# Side-chain replacements in a minibinder against a PRC-barrel protein

The starting design is a helical minibinder of 76 residues that rests its second and fourth helices against a PRC-barrel domain containing protein from Halobacteria.

Target sequence: MAATLTDDEVGKTVVDAEQKELGIVAKVDGGRAYVDPNPSVAEHVMAAVGWEGEDEEDYLVTEDMIASVGDEIVLQGDL

Starting design: SHYRKKLFMRLLRENVKEAVNVLDELIREPGAVSNLDLIDFYDAAAAQAAIEKDPKDRRLYGHIMRKISRELAKRQ

Predicted complex (target, then binder):
């Protein structure tokens, strides 16, 4: 079944399908993870993964973007 | 204000996940915290990060420190 996000994910690293570290999970709410991106993640990569730069908050990852949940959150696909 | 600032400092020691939520509220409310308050919060988070053994909680202290740094930069 699809991945399910819970408070257990808070503090985990988020990576892409090539294991590039994208950021960390700062909060989980309503099946969504708010991700604090690594400073090195380029603007074009953030746009490609669908992260919109919100003024006051981290980037949003929804359960349908997730390939697996383990020690790390692995996003689907290469971008 | 004063009570929420004390709450934040207590939560840094007791529940860093909730400390993140309280920091977000304090930063969103104009005038709720001063630059000196934010510097105190940053230093407290760094002190907790230095002794925290759970890697998830340590990353959350790092997140708090980065959020404070970004807020201080905006105010300049």
């Amino acid at each position: 079944m699809a991945a399910t996000l819970t408070d257990d994910e808070v503090g985990k690293t988020v990576v892409d399908a090539e294991q590039k570290e994208l950021g960390i999970v700062a909060k989980v709410d309503g099946g969504r993870a708010y991700v604090d991106p690594n400073p090195s993640v380029a603007e074009h990569v953030m746009a490609a993964v669908g992260w919109e730069g919100e003024d006051e908050e981290d980037y949003l990852v929804t359960e349908d973007m997730i390939a697996s949940v383990g020690d790390e959150i692995v996003l689907q696909g290469d971008l | 204000s004063h009570y929420r600032k004390k709450l934040f400092m207590r939560l840094l020691r007791e529940n860093v996940k909730e400390a993140v939520n309280v920091l977000d509220e304090l930063i969103r409310e104009p005038g709720a915290v001063s630059n000196l308050d934010l510097i105190d919060f940053y230093d407290a988070a760094a002190a907790q990060a230095a002794i925290e053994k759970d890697p998830k909680d340590r990353r959350l202290y790092g997140h708090i420190m980065r959020k404070i740094s970004r807020e201080l930069a905006k105010r300049q």

Helix 4 supplies most of the interface, running from the target's Val10 and Gly11 past Ile24 to Asp36. From helix 2, Lys17 reaches target Asp7 and Val10, and Asp24 forms a salt bridge with target Lys27. All structures and binding outcomes here are computed, not measured.

Each round makes one replacement in the working design, the best binder so far.

## Round 1: K56R

Binder Lys56, on helix 4, hydrogen-bonds to the backbone of target Asp8 and lies against Gly11. Is the K56R variant predicted to bind more strongly?

Result: No, it appears to bind more weakly, so lysine stays. Arginine keeps both contacts, adds a hydrogen bond to the target's Val10 backbone and touches Lys12. These contacts do not explain the loss.

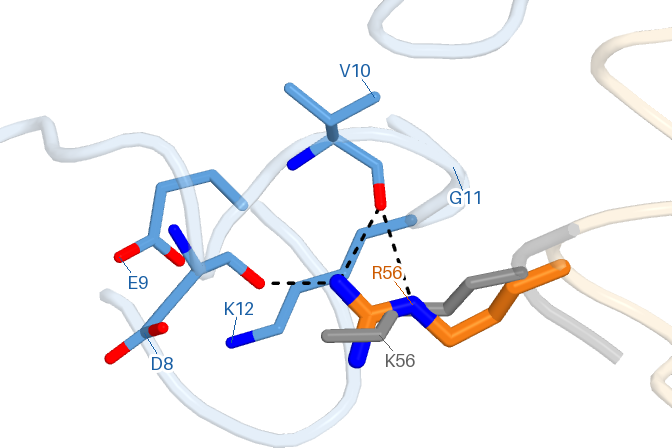
K56R, with the old side chain gray, the new one orange, and target Asp8, Glu9, Val10, Gly11 and Lys12 blue. The close-ups each come from a single predicted structure, whose polar contacts are dashed; the text follows the consensus of the predictions, so the two can differ.

## Round 2: K17P

On helix 2, binder Lys17 hydrogen-bonds to the target's Asp7 backbone and touches Val10. Would you expect K17P to help the binder engage?

Result: No, it should hinder engagement greatly. No reliable bound arrangement emerges, probably because proline, lacking a backbone amide hydrogen, disrupts the helix. Lys17 stays.

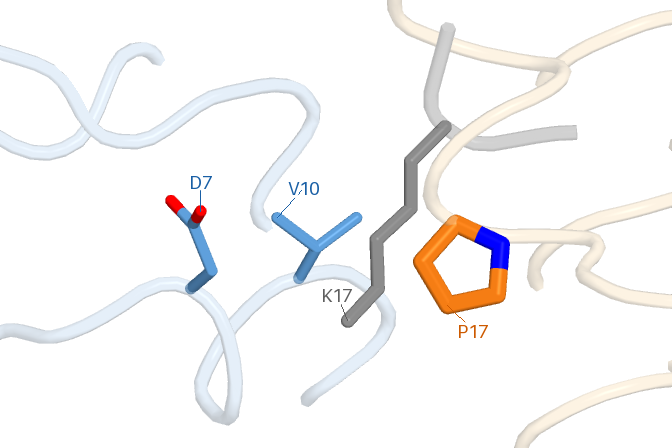
K17P beside target Asp7 and Val10.

## Round 3: R59N

Binder Arg59, on helix 4, hydrogen-bonds to the backbone of target Gly11 and rests on Ile24. Would R59N be a gain or a loss for predicted binding?

Result: A gain, and R59N enters the working design. Asparagine keeps those contacts, packs against target Gly11 and hydrogen-bonds to Thr13, while binder Lys56 now touches target Lys12. The short amide may suit this strand by reaching backbone and hydroxyl together.

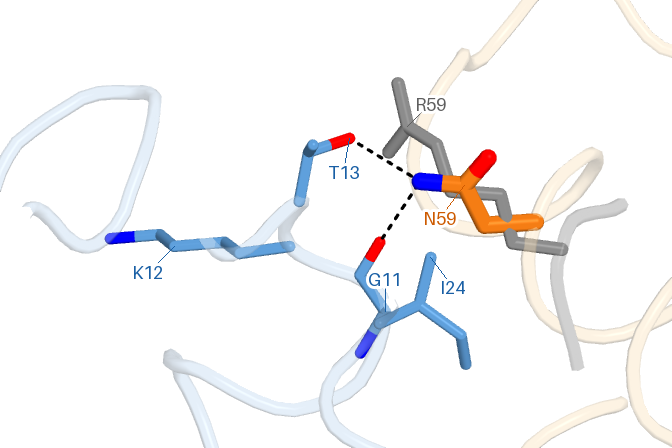
R59N with target Gly11, Lys12, Thr13 and Ile24.

## Round 4: R66P

Farther along helix 4, binder Arg66 forms a salt bridge with target Asp36. Is R66P expected to enhance or reduce affinity?

Result: It is expected to reduce it sharply, and the binder cannot be placed with confidence. Proline removes the charge and likely distorts the main binding helix. Arg66 is kept.

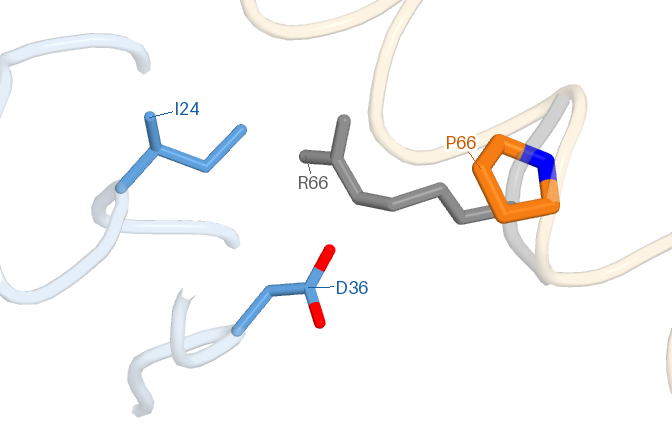
R66P near target Ile24 and Asp36.

## Round 5: H63Y

Binder His63, on helix 4, lies against target Ile24, Ala26 and Asp36, hydrogen-bonding to the last. True or false: H63Y changes predicted binding very little.

Result: False; predicted binding deteriorates, and histidine stays. Tyrosine touches the same residues but loses the hydrogen bond, suggesting that ring packing alone is not enough.

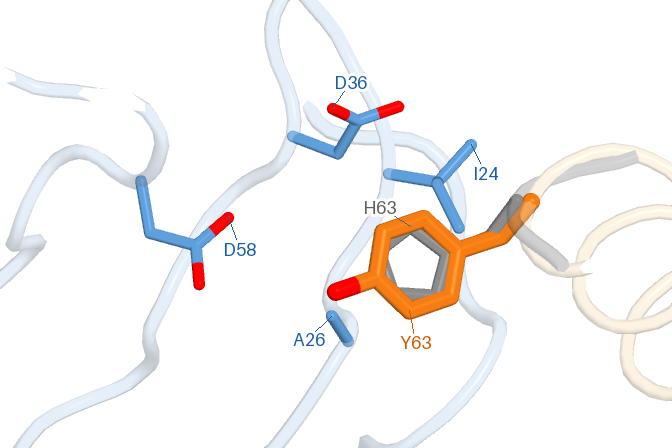
H63Y with target Ile24, Ala26, Asp36 and Asp58.

## Round 6: N59S

Binder Asn59 hydrogen-bonds to target Thr13 and the Gly11 backbone, and touches Ile24. Is the N59S variant predicted to bind more strongly?

Result: No, it appears to bind far more weakly, with no dependable placement on the target. Serine is polar but may be too short to span both partners. Asn59 remains.

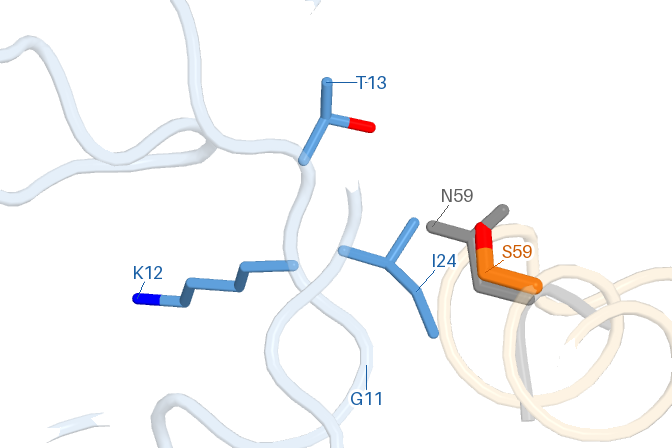
N59S beside target Gly11, Lys12, Thr13 and Ile24.

## Round 7: L60V

Binder Leu60, on helix 4, covers target Val10 and Gly11. Would you expect L60V to help engagement?

Result: No, it should hinder it severely, so leucine stays. Valine reaches only target Val10, and binder Asn59 loses its bond to target Thr13. Leucine's extra length may both fill this patch and keep its neighbour aligned.

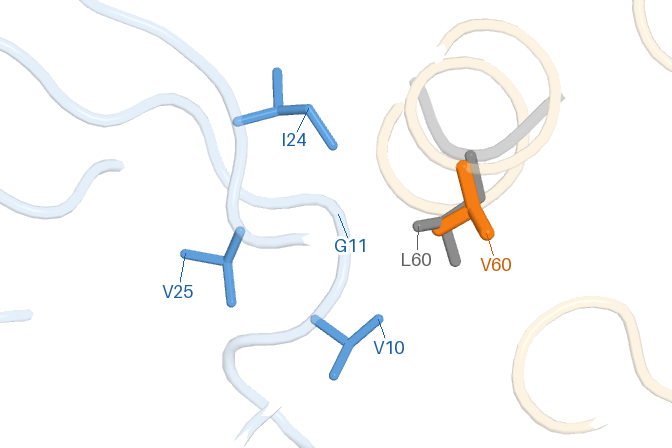
L60V with target Val10, Gly11, Ile24 and Val25.

## Round 8: N59I

Binder Asn59 combines its hydrogen bonds with packing against target Gly11 and Ile24. Would N59I be a gain or a loss for modelled binding?

Result: A large loss, leaving the bound arrangement uncertain. Isoleucine's branched, nonpolar side chain cannot hydrogen-bond and may crowd the target strand. The working design is unchanged.

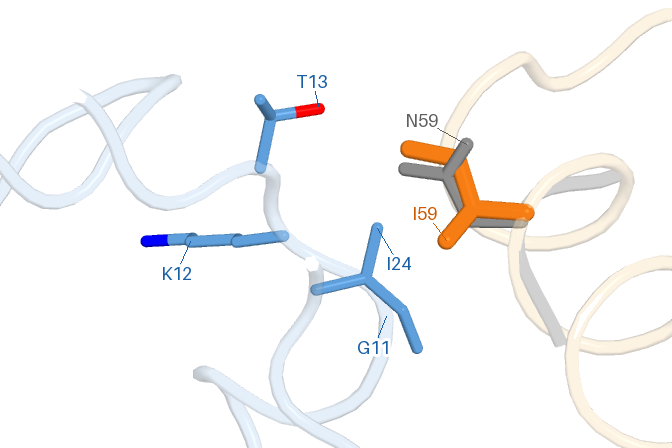
N59I laid onto the earlier design's pose, with target Gly11, Lys12, Thr13 and Ile24.

## Round 9: G62E

Binder Gly62, on helix 4, has no lasting contact with the target. Is G62E expected to enhance or reduce affinity?

Result: It is expected to enhance it, and G62E is carried forward. Glutamate leans on target Ile24, and binder Arg66 gains a hydrogen bond to target Asn38. The added packing may help, as may a steadier helix once flexible glycine is gone.

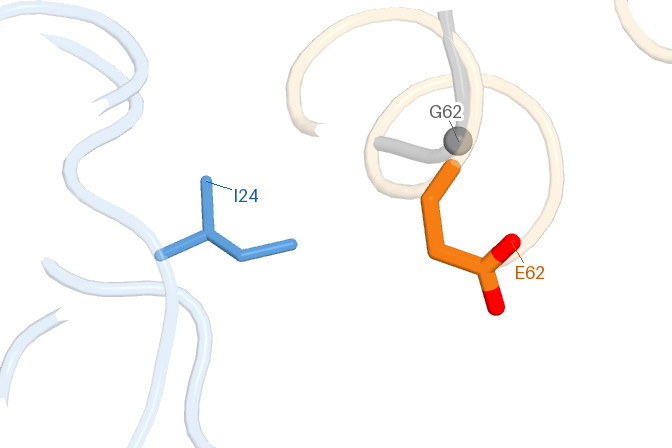
G62E beside target Ile24.

## Round 10: R66N

Binder Arg66 now pairs with target Asp36 and both touches and hydrogen-bonds to Asn38. True or false: R66N makes little difference to predicted binding.

Result: False; predicted binding falls steeply, so arginine stays. Asparagine only grazes target Asp36, apparently lacking the reach and charge this site favors.

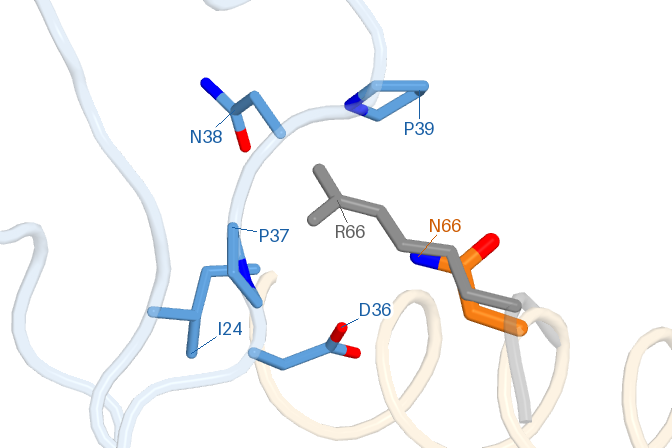
R66N with target Ile24, Asp36, Pro37, Asn38 and Pro39.

## Round 11: R70Q

Binder Arg70, on helix 4, forms a salt bridge with target Asp36 and touches Glu57. Is the R70Q variant predicted to bind more strongly?

Result: No, it appears to bind much more weakly. Glutamine holds no steady contact, and binder Arg66 loses its bond to target Asn38. Binder His63 gains contact with target Ile24, and binder Lys67 pairs with target Glu56, but these seem unable to offset the missing charge. Arg70 remains.

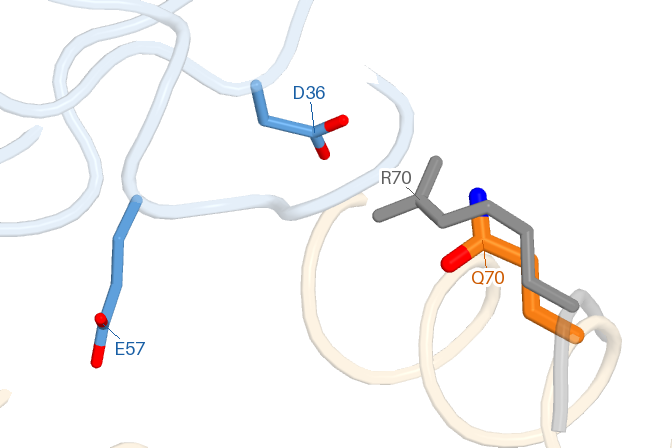
R70Q near target Asp36 and Glu57.

## Round 12: K17R

In the working design, binder Lys17 touches only target Val10. Would you expect K17R to help engagement?

Result: Yes, it should help, and K17R is adopted. Arginine lies against both Asp7 and Val10 of the target, so its longer, broader side chain may cover this patch better. Elsewhere, binder Lys67 gains a salt bridge with target Glu56, while binder Arg28 comes near the similarly charged target Lys27.

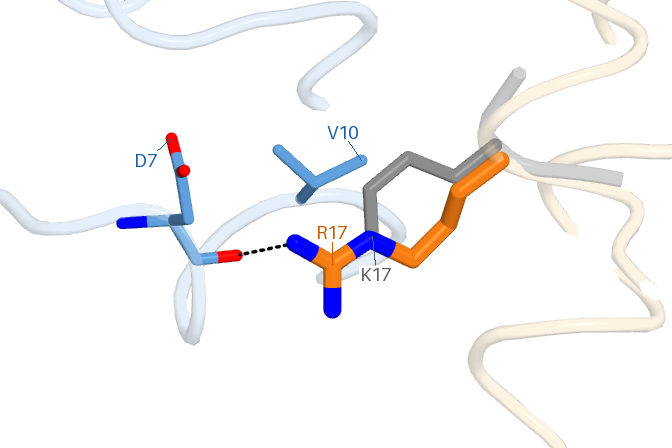
K17R with target Asp7 and Val10.

## Round 13: N59R

Binder Asn59 still links target Gly11, Thr13 and Ile24. Would N59R, restoring the starting residue, be a gain or a loss for predicted binding?

Result: A large loss, with no trustworthy bound arrangement, so Asn59 stays. Arginine probably cannot reproduce the bond to target Thr13. It does fit in the starting design, however, and the contacts leave the size of this drop unexplained.

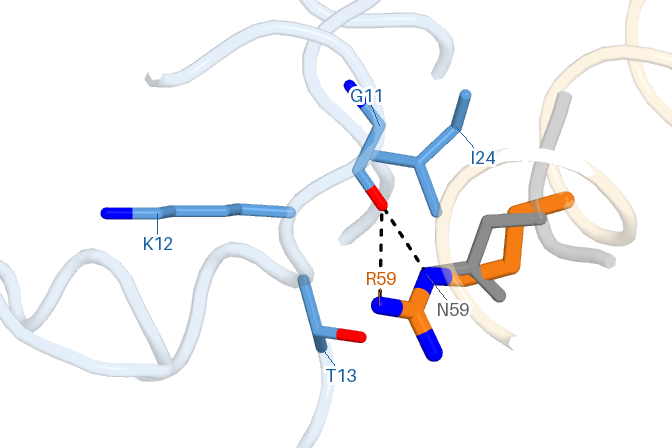
N59R near target Gly11, Lys12, Thr13 and Ile24.

## Round 14: R66E

Binder Arg66 now hydrogen-bonds to the backbone of target Asp36 and Pro37, alongside its Asp36 salt bridge and Asn38 contacts. Is R66E expected to enhance or reduce affinity?

Result: It is expected to reduce it greatly, and no convincing complex emerges. Glutamate likely repels target Asp36 and cannot donate those hydrogen bonds. Arg66 is retained.

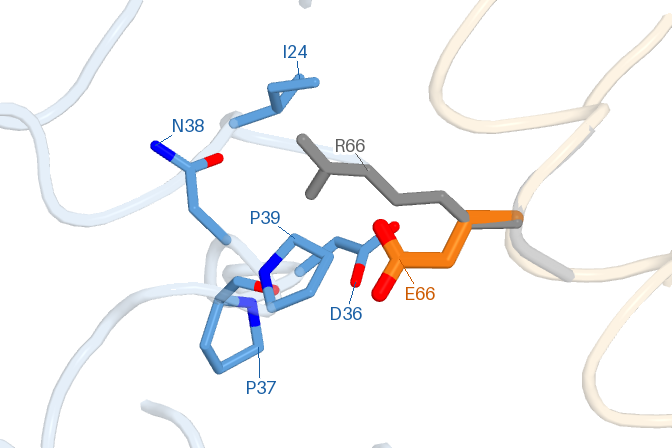
R66E laid onto the earlier design's pose, with target Ile24, Asp36, Pro37, Asn38 and Pro39.

## Round 15: R17H

Binder Arg17 rests on target Asp7 and Val10. True or false: R17H leaves predicted binding nearly unchanged.

Result: False; predicted binding weakens, and arginine stays. Histidine touches only target Val10, perhaps being too short for Asp7. Binder Lys56 also loses a salt bridge with target Asp8, although binder Arg28 is no longer near the like charge of target Lys27.

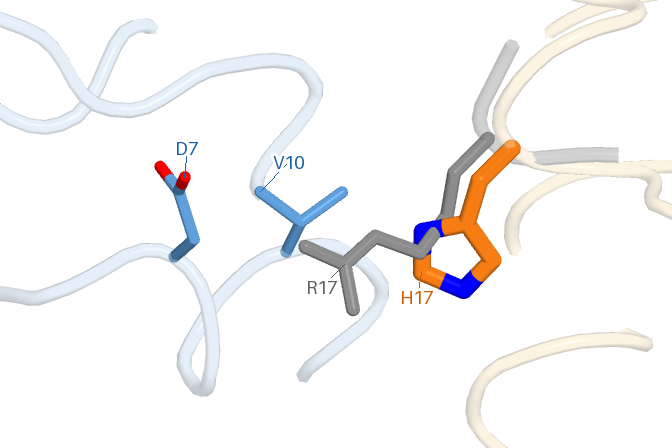
R17H beside target Asp7 and Val10.

## Round 16: R17E

This replacement reverses the charge of binder Arg17, which touches target Asp7 and Val10. Is the R17E variant predicted to bind more strongly?

Result: No, it appears to bind more weakly, so Arg17 remains. Glutamate keeps target Val10 but loses Asp7, plausibly through charge repulsion. The salt bridge from binder Lys67 to target Glu56 also disappears.

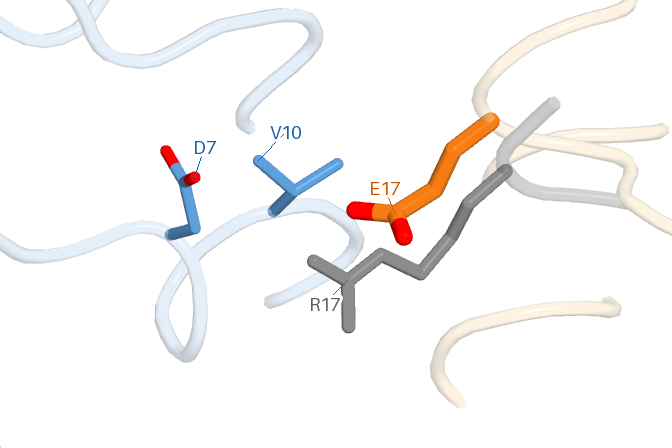
R17E near target Asp7 and Val10.

## The final design: R59N/G62E/K17R

The best design carries R59N/G62E/K17R. It is predicted to bind far better than the starting design, and its interface is modelled with confidence.

Final sequence: SHYRKKLFMRLLRENVREAVNVLDELIREPGAVSNLDLIDFYDAAAAQAAIEKDPKDRNLYEHIMRKISRELAKRQ

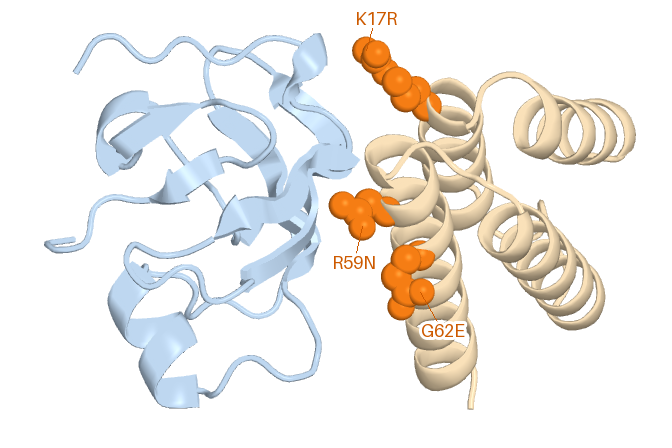
The whole final complex, with the target pale blue, the binder pale orange and the side chains changed by R59N/G62E/K17R as orange spheres.

## What this target wants from a binder

The predictions favor an unbroken helix 4 that presents long, positive side chains to the target's acidic patch. Binder Arg66 and Arg70 converge on target Asp36, while binder Lys67 and Arg70 reach target Glu56. Histidine at binder position 63 adds a hydrogen bond to that same aspartate.

Around target Val10, Gly11, Thr13 and Ile24, the predictions favor close fit. The binder does best with asparagine's short amide at 59, leucine's nonpolar reach at 60, glutamate over glycine at 62, lysine over arginine at 56, and a long arginine at 17.

They disfavor proline in either contacting helix, loss of positive charge at 66 or 70, valine at 60, tyrosine at 63, histidine or glutamate at 17, and serine, isoleucine or arginine at 59.